Researcher: The target is a DUF86 domain-containing protein from Burkholderiales: MTDKTPKLLVDALGAMDSIAEFLGGVSFVEYAANKMLRSAVERQFEILGEACTRLAKLESSWIQSVTHLKLAIDLRNRIIHGYDSVDDEIVYFTAKEDLEGLRADLSALLAQRG

The starting minibinder is: MMSYEEIEEKAARDAKVFAEEGREILRENPGIDIDDLIYYWADEVAPNNGFQKAFFAQHARKLLRQ

Folding the sequences together gives this model.
Amino acid sequence: MTDKTPKLLVDALGAMDSIAEFLGGVSFVEYAANKMLRSAVERQFEILGEACTRLAKLESSWIQSVTHLKLAIDLRNRIIHGYDSVDDEIVYFTAKEDLEGLRADLSALLAQRG
Amino acid sequence: MMSYEEIEEKAARDAKVFAEEGREILRENPGIDIDDLIYYWADEVAPNNGFQKAFFAQHARKLLRQ
């Protein structure tokens, strides 16, 4: 039995790095008009949210203590369940403005294990 | 730190306040883009909180269409 937590932390951080790369310099109007870009970002949020879900199962106290861990999980659930349309506004602005704290907290947790 | 539910509730309250003033602004300035006004106000009420900003904009847009 190996500790899966470091791999899940790396997966979540990698997904957030991809989102930042994909949206660098992209306005909401450009994002909303580009279906390929929206699909790529949504996929990365699915990866991020799945990793966060599994992390929360392994370390349940992190729901309360890790900035936006629950938000990442909840957003993935919105994307997967496929309401009439994924809310591009929520995805874009969460990606642009809300991931820094989550990234910082997960980076710190990964560093503590190494 | 605000919870997910607290962020949604605050965004809805702020949108109601905005809608009361926003209707007057749009009435006096019919050339203003509604979304431009909404996002301008969103930056005031939710600086650097994209999730809150998006919920604010959705609530504000719905209220202005009524």

Where is the site?

Modeller: It spans the target's helical residues F28, I63, Q64, K70, L71, D74, L75, R78, E89, I90, F93, T94, E97 and D98, plus D87 in a loop. Every structure and outcome here is a computer prediction, with nothing measured in an assay. Swaps are always in the binder, and the partners I name belong to the target. The start is our running best, though it has no reliable placement, so its residues have no assignable contacts.

Researcher: Take A54→S, F55→E and Q58→H, in helix 3. Is predicted binding up, down or flat?

Modeller: Down. The placement stays uncertain. Two nonpolar side chains become polar, which may remove useful surface, but no contacts confirm that.

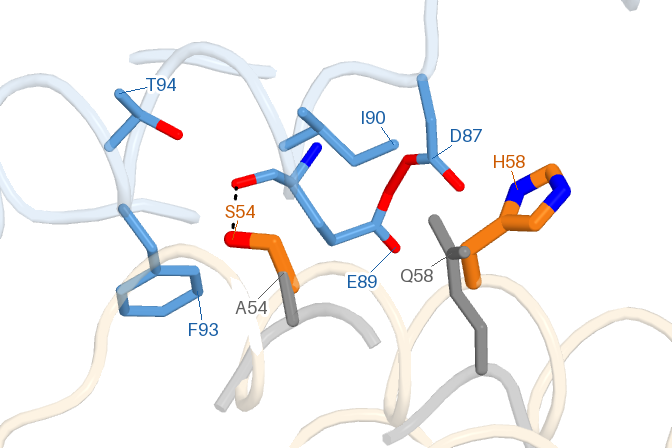
A54→S and Q58→H with target D87, E89, I90 and F93; old side chains are gray, new ones orange and target residues blue. These views use one predicted model apiece and draw its polar contacts as dashes; some don't hold up in repeat predictions, and the text doesn't count them.

Researcher: Would E5→Q in helix 1, with G50→T and K53→D in helix 3, make the binder bind any differently?

Modeller: Yes, more weakly in the prediction, again without a settled pose. Position 53 reverses charge, which could be unwelcome at a site this acidic.

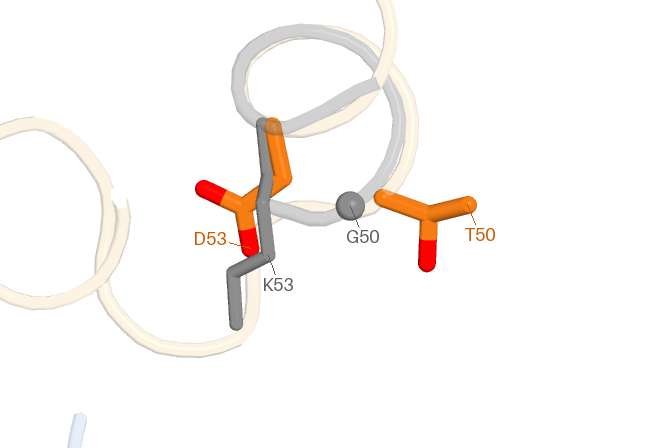
G50→T and K53→D, with no target residue near enough to draw.

Researcher: Do N48→Y in the loop before helix 3, K53→L and Q58→H together gain affinity?

Modeller: No, they reduce predicted affinity. The added hydrophobic surface yields no dependable pose, so contacts cannot say why.

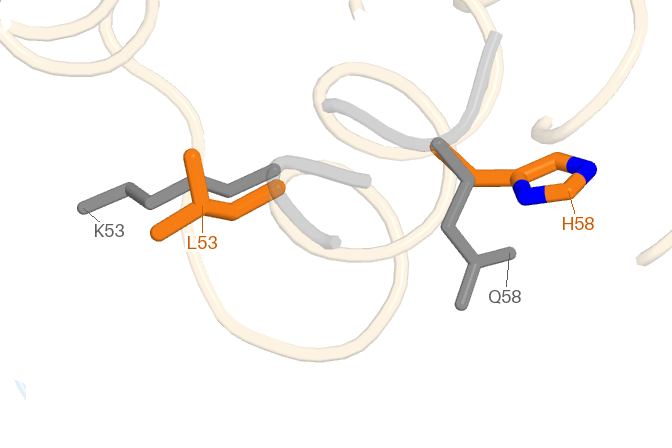
K53→L and Q58→H, with no target residue within drawing range.

Researcher: My colleague thinks E5→R with R61→Y, in helices 1 and 3, binds more poorly than the running best. Is that so?

Modeller: The prediction agrees. One charge is reversed and another removed, but with the binder still unplaced I cannot blame either.

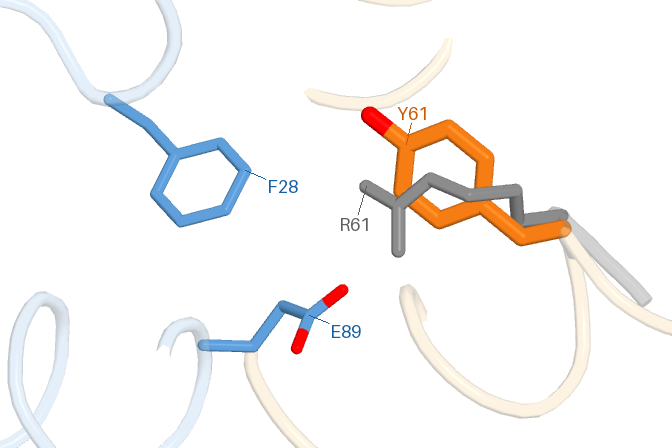
R61→Y with target F28 and E89.

Researcher: How does the mutant with Y4→E in helix 1 and Y39→R in helix 2 compare?

Modeller: Its computed affinity falls short, and its pose is unresolved. Trading aromatic rings for charges may cost packing surface.

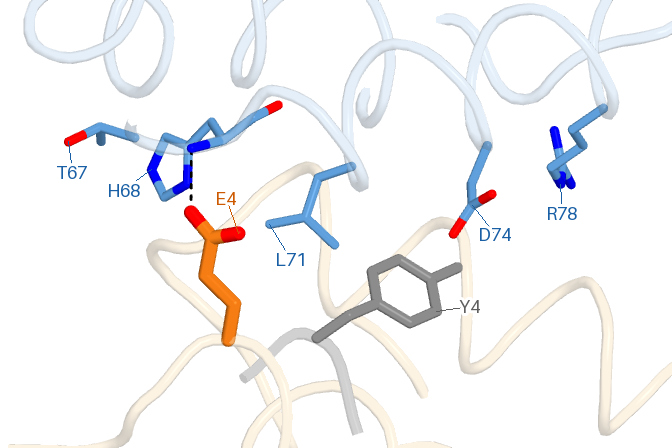
Y4→E with target L71, D74 and R78.

Researcher: G50→D and A57→R, in helix 3: up, down or flat?

Modeller: Down, as modelled. Two small residues become larger and charged, and there is no trustworthy interface to explain the loss.

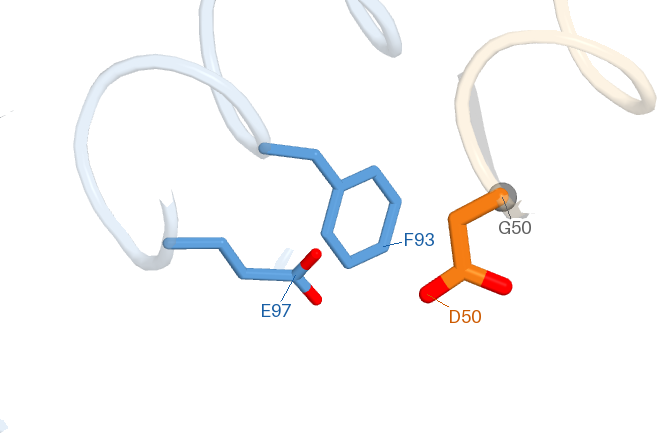
G50→D with target F93 and E97.

Researcher: Would G50→Y with F55→I change binding?

Modeller: Yes, it is predicted to weaken, with the pose still in doubt. Every mutant replacing G50 so far has lost ground, perhaps because glycine allows backbone angles that others resist, though other swaps always come along.

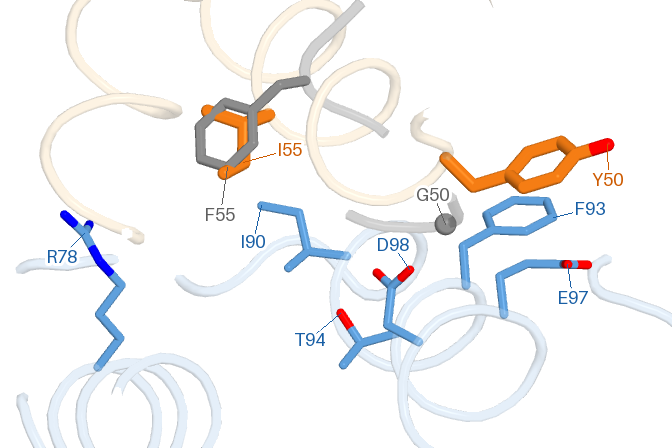
G50→Y and F55→I with target R78, I90, T94 and D98.

Researcher: Is F51→Y with Q58→M, both in helix 3, a gain in affinity?

Modeller: No, predicted affinity is about unchanged. An extra hydroxyl at 51 and a less polar side chain at 58 leave the placement unsettled.

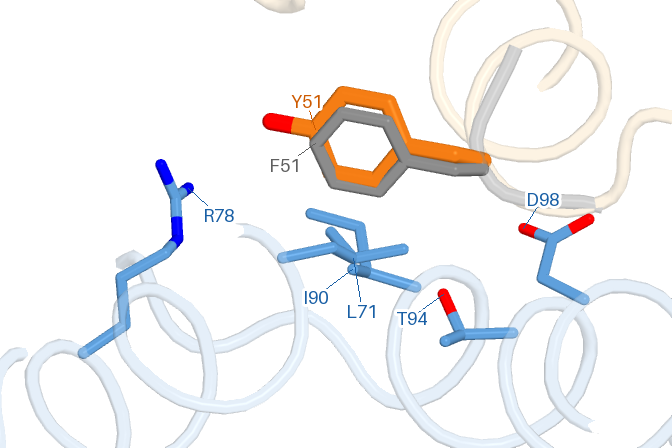
F51→Y with target L71, I90, T94 and D98.

Researcher: Is my colleague justified in expecting poorer binding from the loop swap N49→R with F51→M and A54→N?

Modeller: Yes, by the prediction. No firm pose emerges to show which swap matters. The start remains the running best.

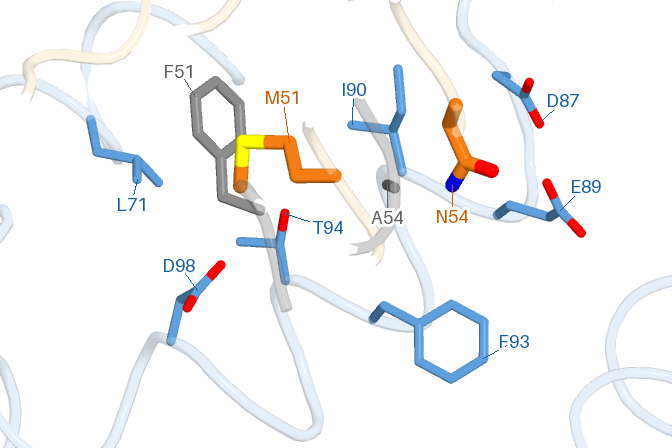
F51→M and A54→N with target E89, I90, F93 and D98.

Researcher: How does F51→L with F55→Y compare, at two helix 3 positions without assigned partners?

Modeller: It outperforms the start in predicted affinity, and both swaps carry forward. The binder now has a credible pose. The backbone of L51 hydrogen-bonds to the target's D98, and Y55 hydrogen-bonds to R78. Tyrosine supplies a hydroxyl that phenylalanine lacks, while the smaller leucine may let the backbone approach D98. This mutant cannot divide the credit.

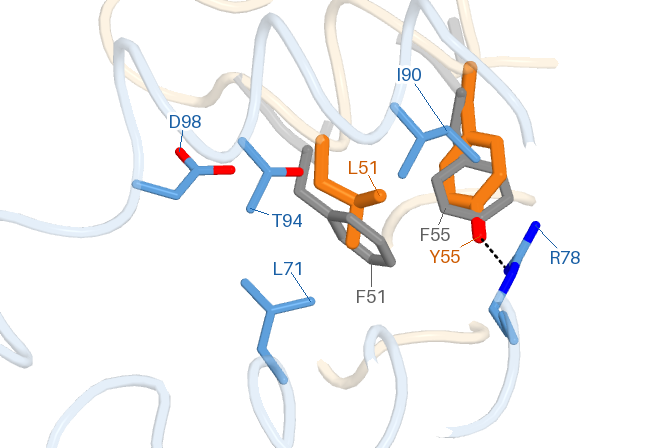
F51→L and F55→Y with target L71, R78, I90 and D98.

Researcher: Consider L51→F, A57→G and R61→K. L51 has that backbone bond, A57 grazes the target's E89, and R61 forms a salt bridge with E89. Up, down or flat?

Modeller: Sharply down in the prediction, and the pose dissolves. Phenylalanine may crowd position 51, glycine tends to loosen a helix, and lysine keeps the charge but lacks arginine's broad hydrogen-bonding head. Any of these could contribute.

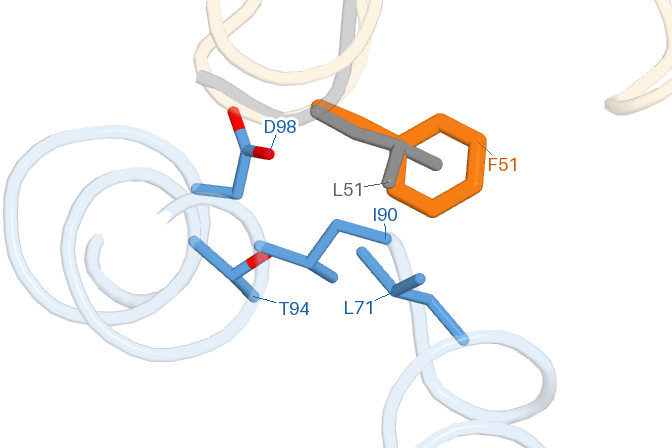
L51→F with target L71, I90, T94 and D98.

Researcher: The binder's N48 only brushes E97 and D98, while the G50 backbone hydrogen-bonds to D98. Would N48→H with G50→D bind differently?

Modeller: Yes, far more weakly as modelled, with no reliable placement. Aspartate would bring a negative charge beside two target carboxylates. Since threonine and tyrosine also appear in weaker mutants, I suspect any side chain at 50 hinders the backbone's approach.

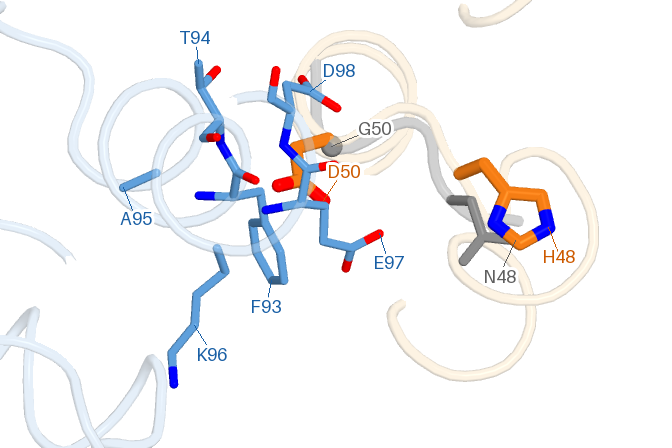
G50→D and N48→H with target F93, E97 and D98.

Researcher: Does N48→Y with Q58→W gain affinity? N48 makes those same light contacts, and Q58 hydrogen-bonds to the target's D87.

Modeller: No, predicted affinity drops steeply and the pose is lost. Tryptophan may be too bulky to reproduce glutamine's bond. Methionine at 58 appeared in a neutral mutant, but that was before a defined interface existed. Tyrosine at 48 could also be responsible.

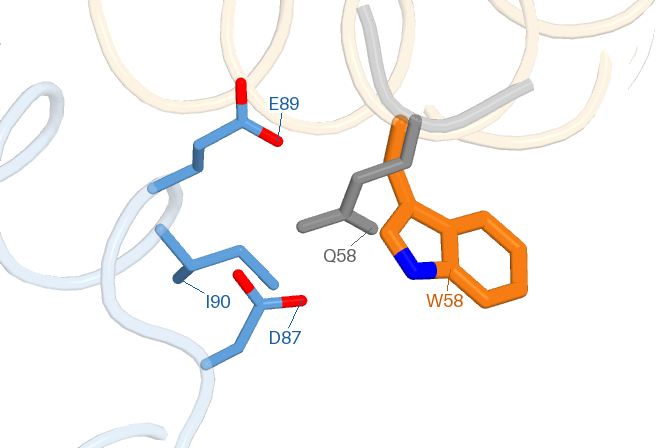
Q58→W with target D87, E89 and I90.

Researcher: A54 nestles against the target's E89, I90 and F93, and Y55 bonds to R78. My colleague expects poorer binding from A54→K with Y55→N. Do you?

Modeller: Yes, the prediction is much poorer, and the binder no longer settles. Alanine probably fills a tight space, consistent with the earlier losses involving serine and asparagine at 54. Asparagine at 55 also gives up tyrosine's reach and ring.

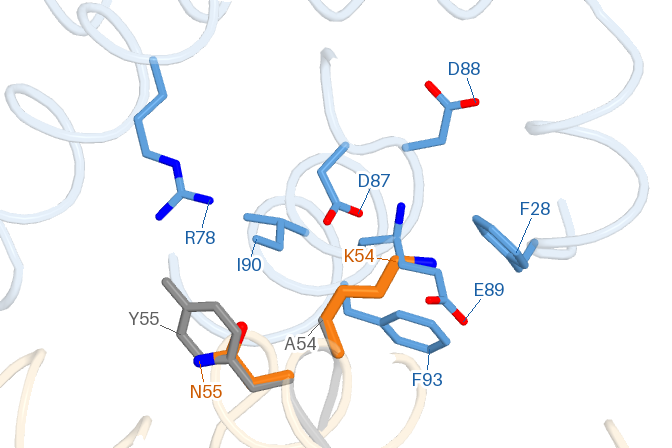
A54→K and Y55→N with target R78, E89, I90 and F93.

Researcher: Y4 has no consistent partner, and N49 just skims E97 and D98. How does Y4→F with N49→Q compare?

Modeller: It far outperforms the running best in predicted affinity, and both swaps are kept. F4 lies against the target's L71, D74, L75 and R78, and the Q49 backbone hydrogen-bonds to E97. Without a hydroxyl to bury, the ring probably sits more easily beside the leucines. Both positions gain contacts, so neither earns sole credit.

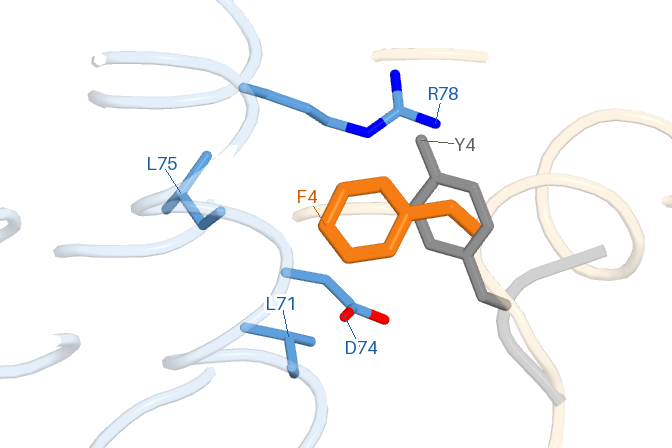
Y4→F with target L71, D74, L75 and R78.

Researcher: Take F4→M, E5→Q and Y39→H. F4 covers that patch, E5 forms a salt bridge with R78, and Y39 hydrogen-bonds to E89 while resting on E89 and F93. Up, down or flat?

Modeller: Predicted binding is far down, although a pose survives. M4 still touches L71 and D74 but loses L75 and R78, and Q5 has no lasting contact. H39 keeps the E89 bond and leans on F28 and F93. The likeliest cost is around the target's R78, which loses both a neighbouring ring and an opposite charge.

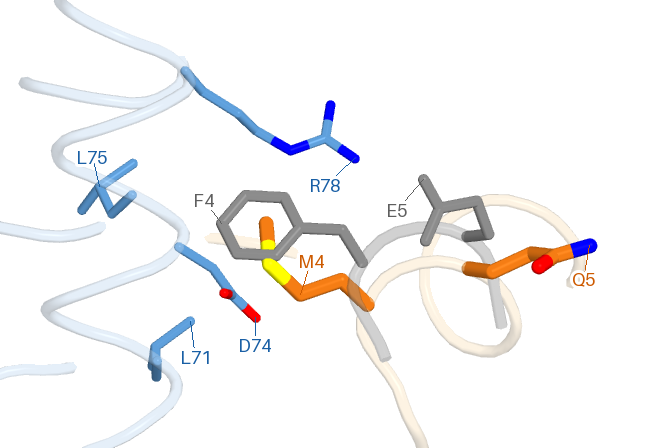
F4→M and E5→Q with target L71, D74, L75 and R78.

Researcher: W41 in helix 2, A46 in the loop and Q52 in helix 3 have no steady partners. Would W41→M, A46→F and Q52→A change binding?

Modeller: Yes, it is predicted to strengthen, and all three carry forward. The new residues have no regular target contact either, but the binder's Q58 gains a hydrogen bond to E89. Repacking within the binder might position helix 3 better, though the contacts do not establish a cause.

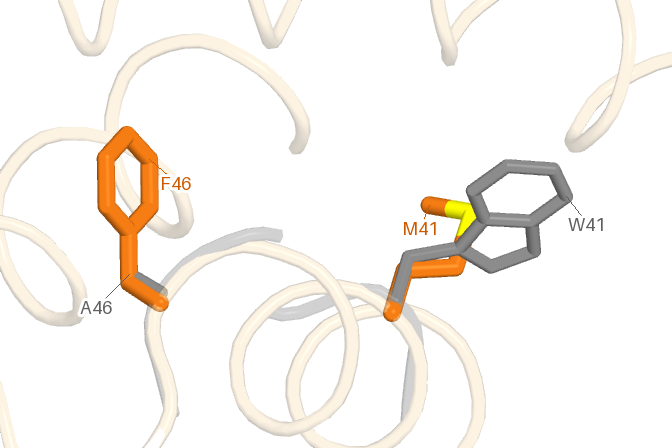
A46→F and W41→M, with no target residue close enough to draw.

Researcher: F4 still covers its patch, and L51 presses against I90 while bonding to D98 through its backbone. Is F4→G with L51→R a gain in affinity?

Modeller: No, computed affinity falls heavily and no dependable pose remains. Glycine removes the ring, and arginine puts a long, charged side chain beside I90. Two hydrophobic anchors are probably lost at once.

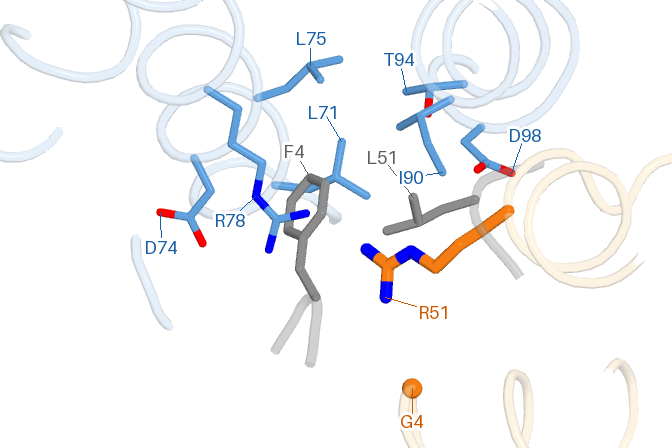
L51→R and F4→G with target L71, L75, R78 and I90.

Researcher: M1, at the binder's N-terminus, lies against the target's I63, Q64 and K70, and L51 retains its I90 and D98 contacts. Does M1→L with L51→N bind more poorly, as my colleague thinks?

Modeller: Yes, far more poorly in the prediction, and the placement becomes uncertain. Asparagine is close to leucine in size but polar, so it probably suits I90 badly. Branched leucine may also fit less well than flexible methionine at position 1.

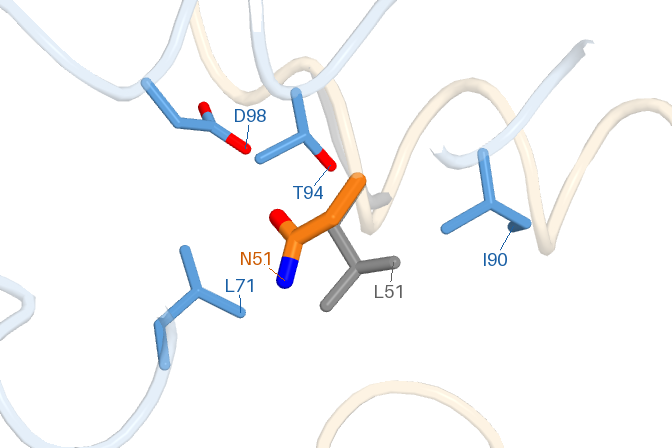
L51→N with target L71, I90, T94 and D98.

Researcher: Which design is best overall?

Modeller: The one carrying Y4→F, W41→M, A46→F, N49→Q, F51→L, Q52→A and F55→Y. It is predicted to bind far better than the start, with a confidently modelled interface.

Its sequence is: MMSFEEIEEKAARDAKVFAEEGREILRENPGIDIDDLIYYMADEVFPNQGLAKAYFAQHARKLLRQ

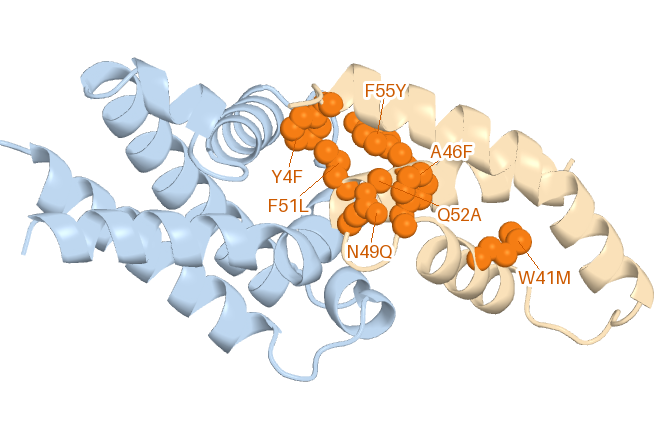
The whole final complex, with the target pale blue, the binder pale orange and side chains that differ from the start as orange spheres.

Researcher: What does this target want from a binder?

Modeller: The predictions favor hydrophobic anchors bordered by polar bonds. Binder position 4 suits phenylalanine against the target's L71 and L75, with M1 reaching I63. Around the target's I90 and F93, they favor leucine at 51, a small alanine at 54 and tyrosines at 39 and 55. In the final model, Y55 rests on I90, and its earlier R78 bond is no longer evident.

The target's acids are met by the binder's backbone at 49 to 51, with glycine at 50, and by side chains: K53 pairs with E97, Q58 bonds to D87 and E89, and Y39 and R61 also engage E89. The binder's D43 sits near E97, a possible repulsion that no mutant tests.

Because swaps always come in groups, each preference is an inference. With that caveat, the predictions favor avoiding a side chain at 50, aromatic or polar residues at 51, added bulk at 54 or 58, and loss of the ring at 4 or the acid at 5.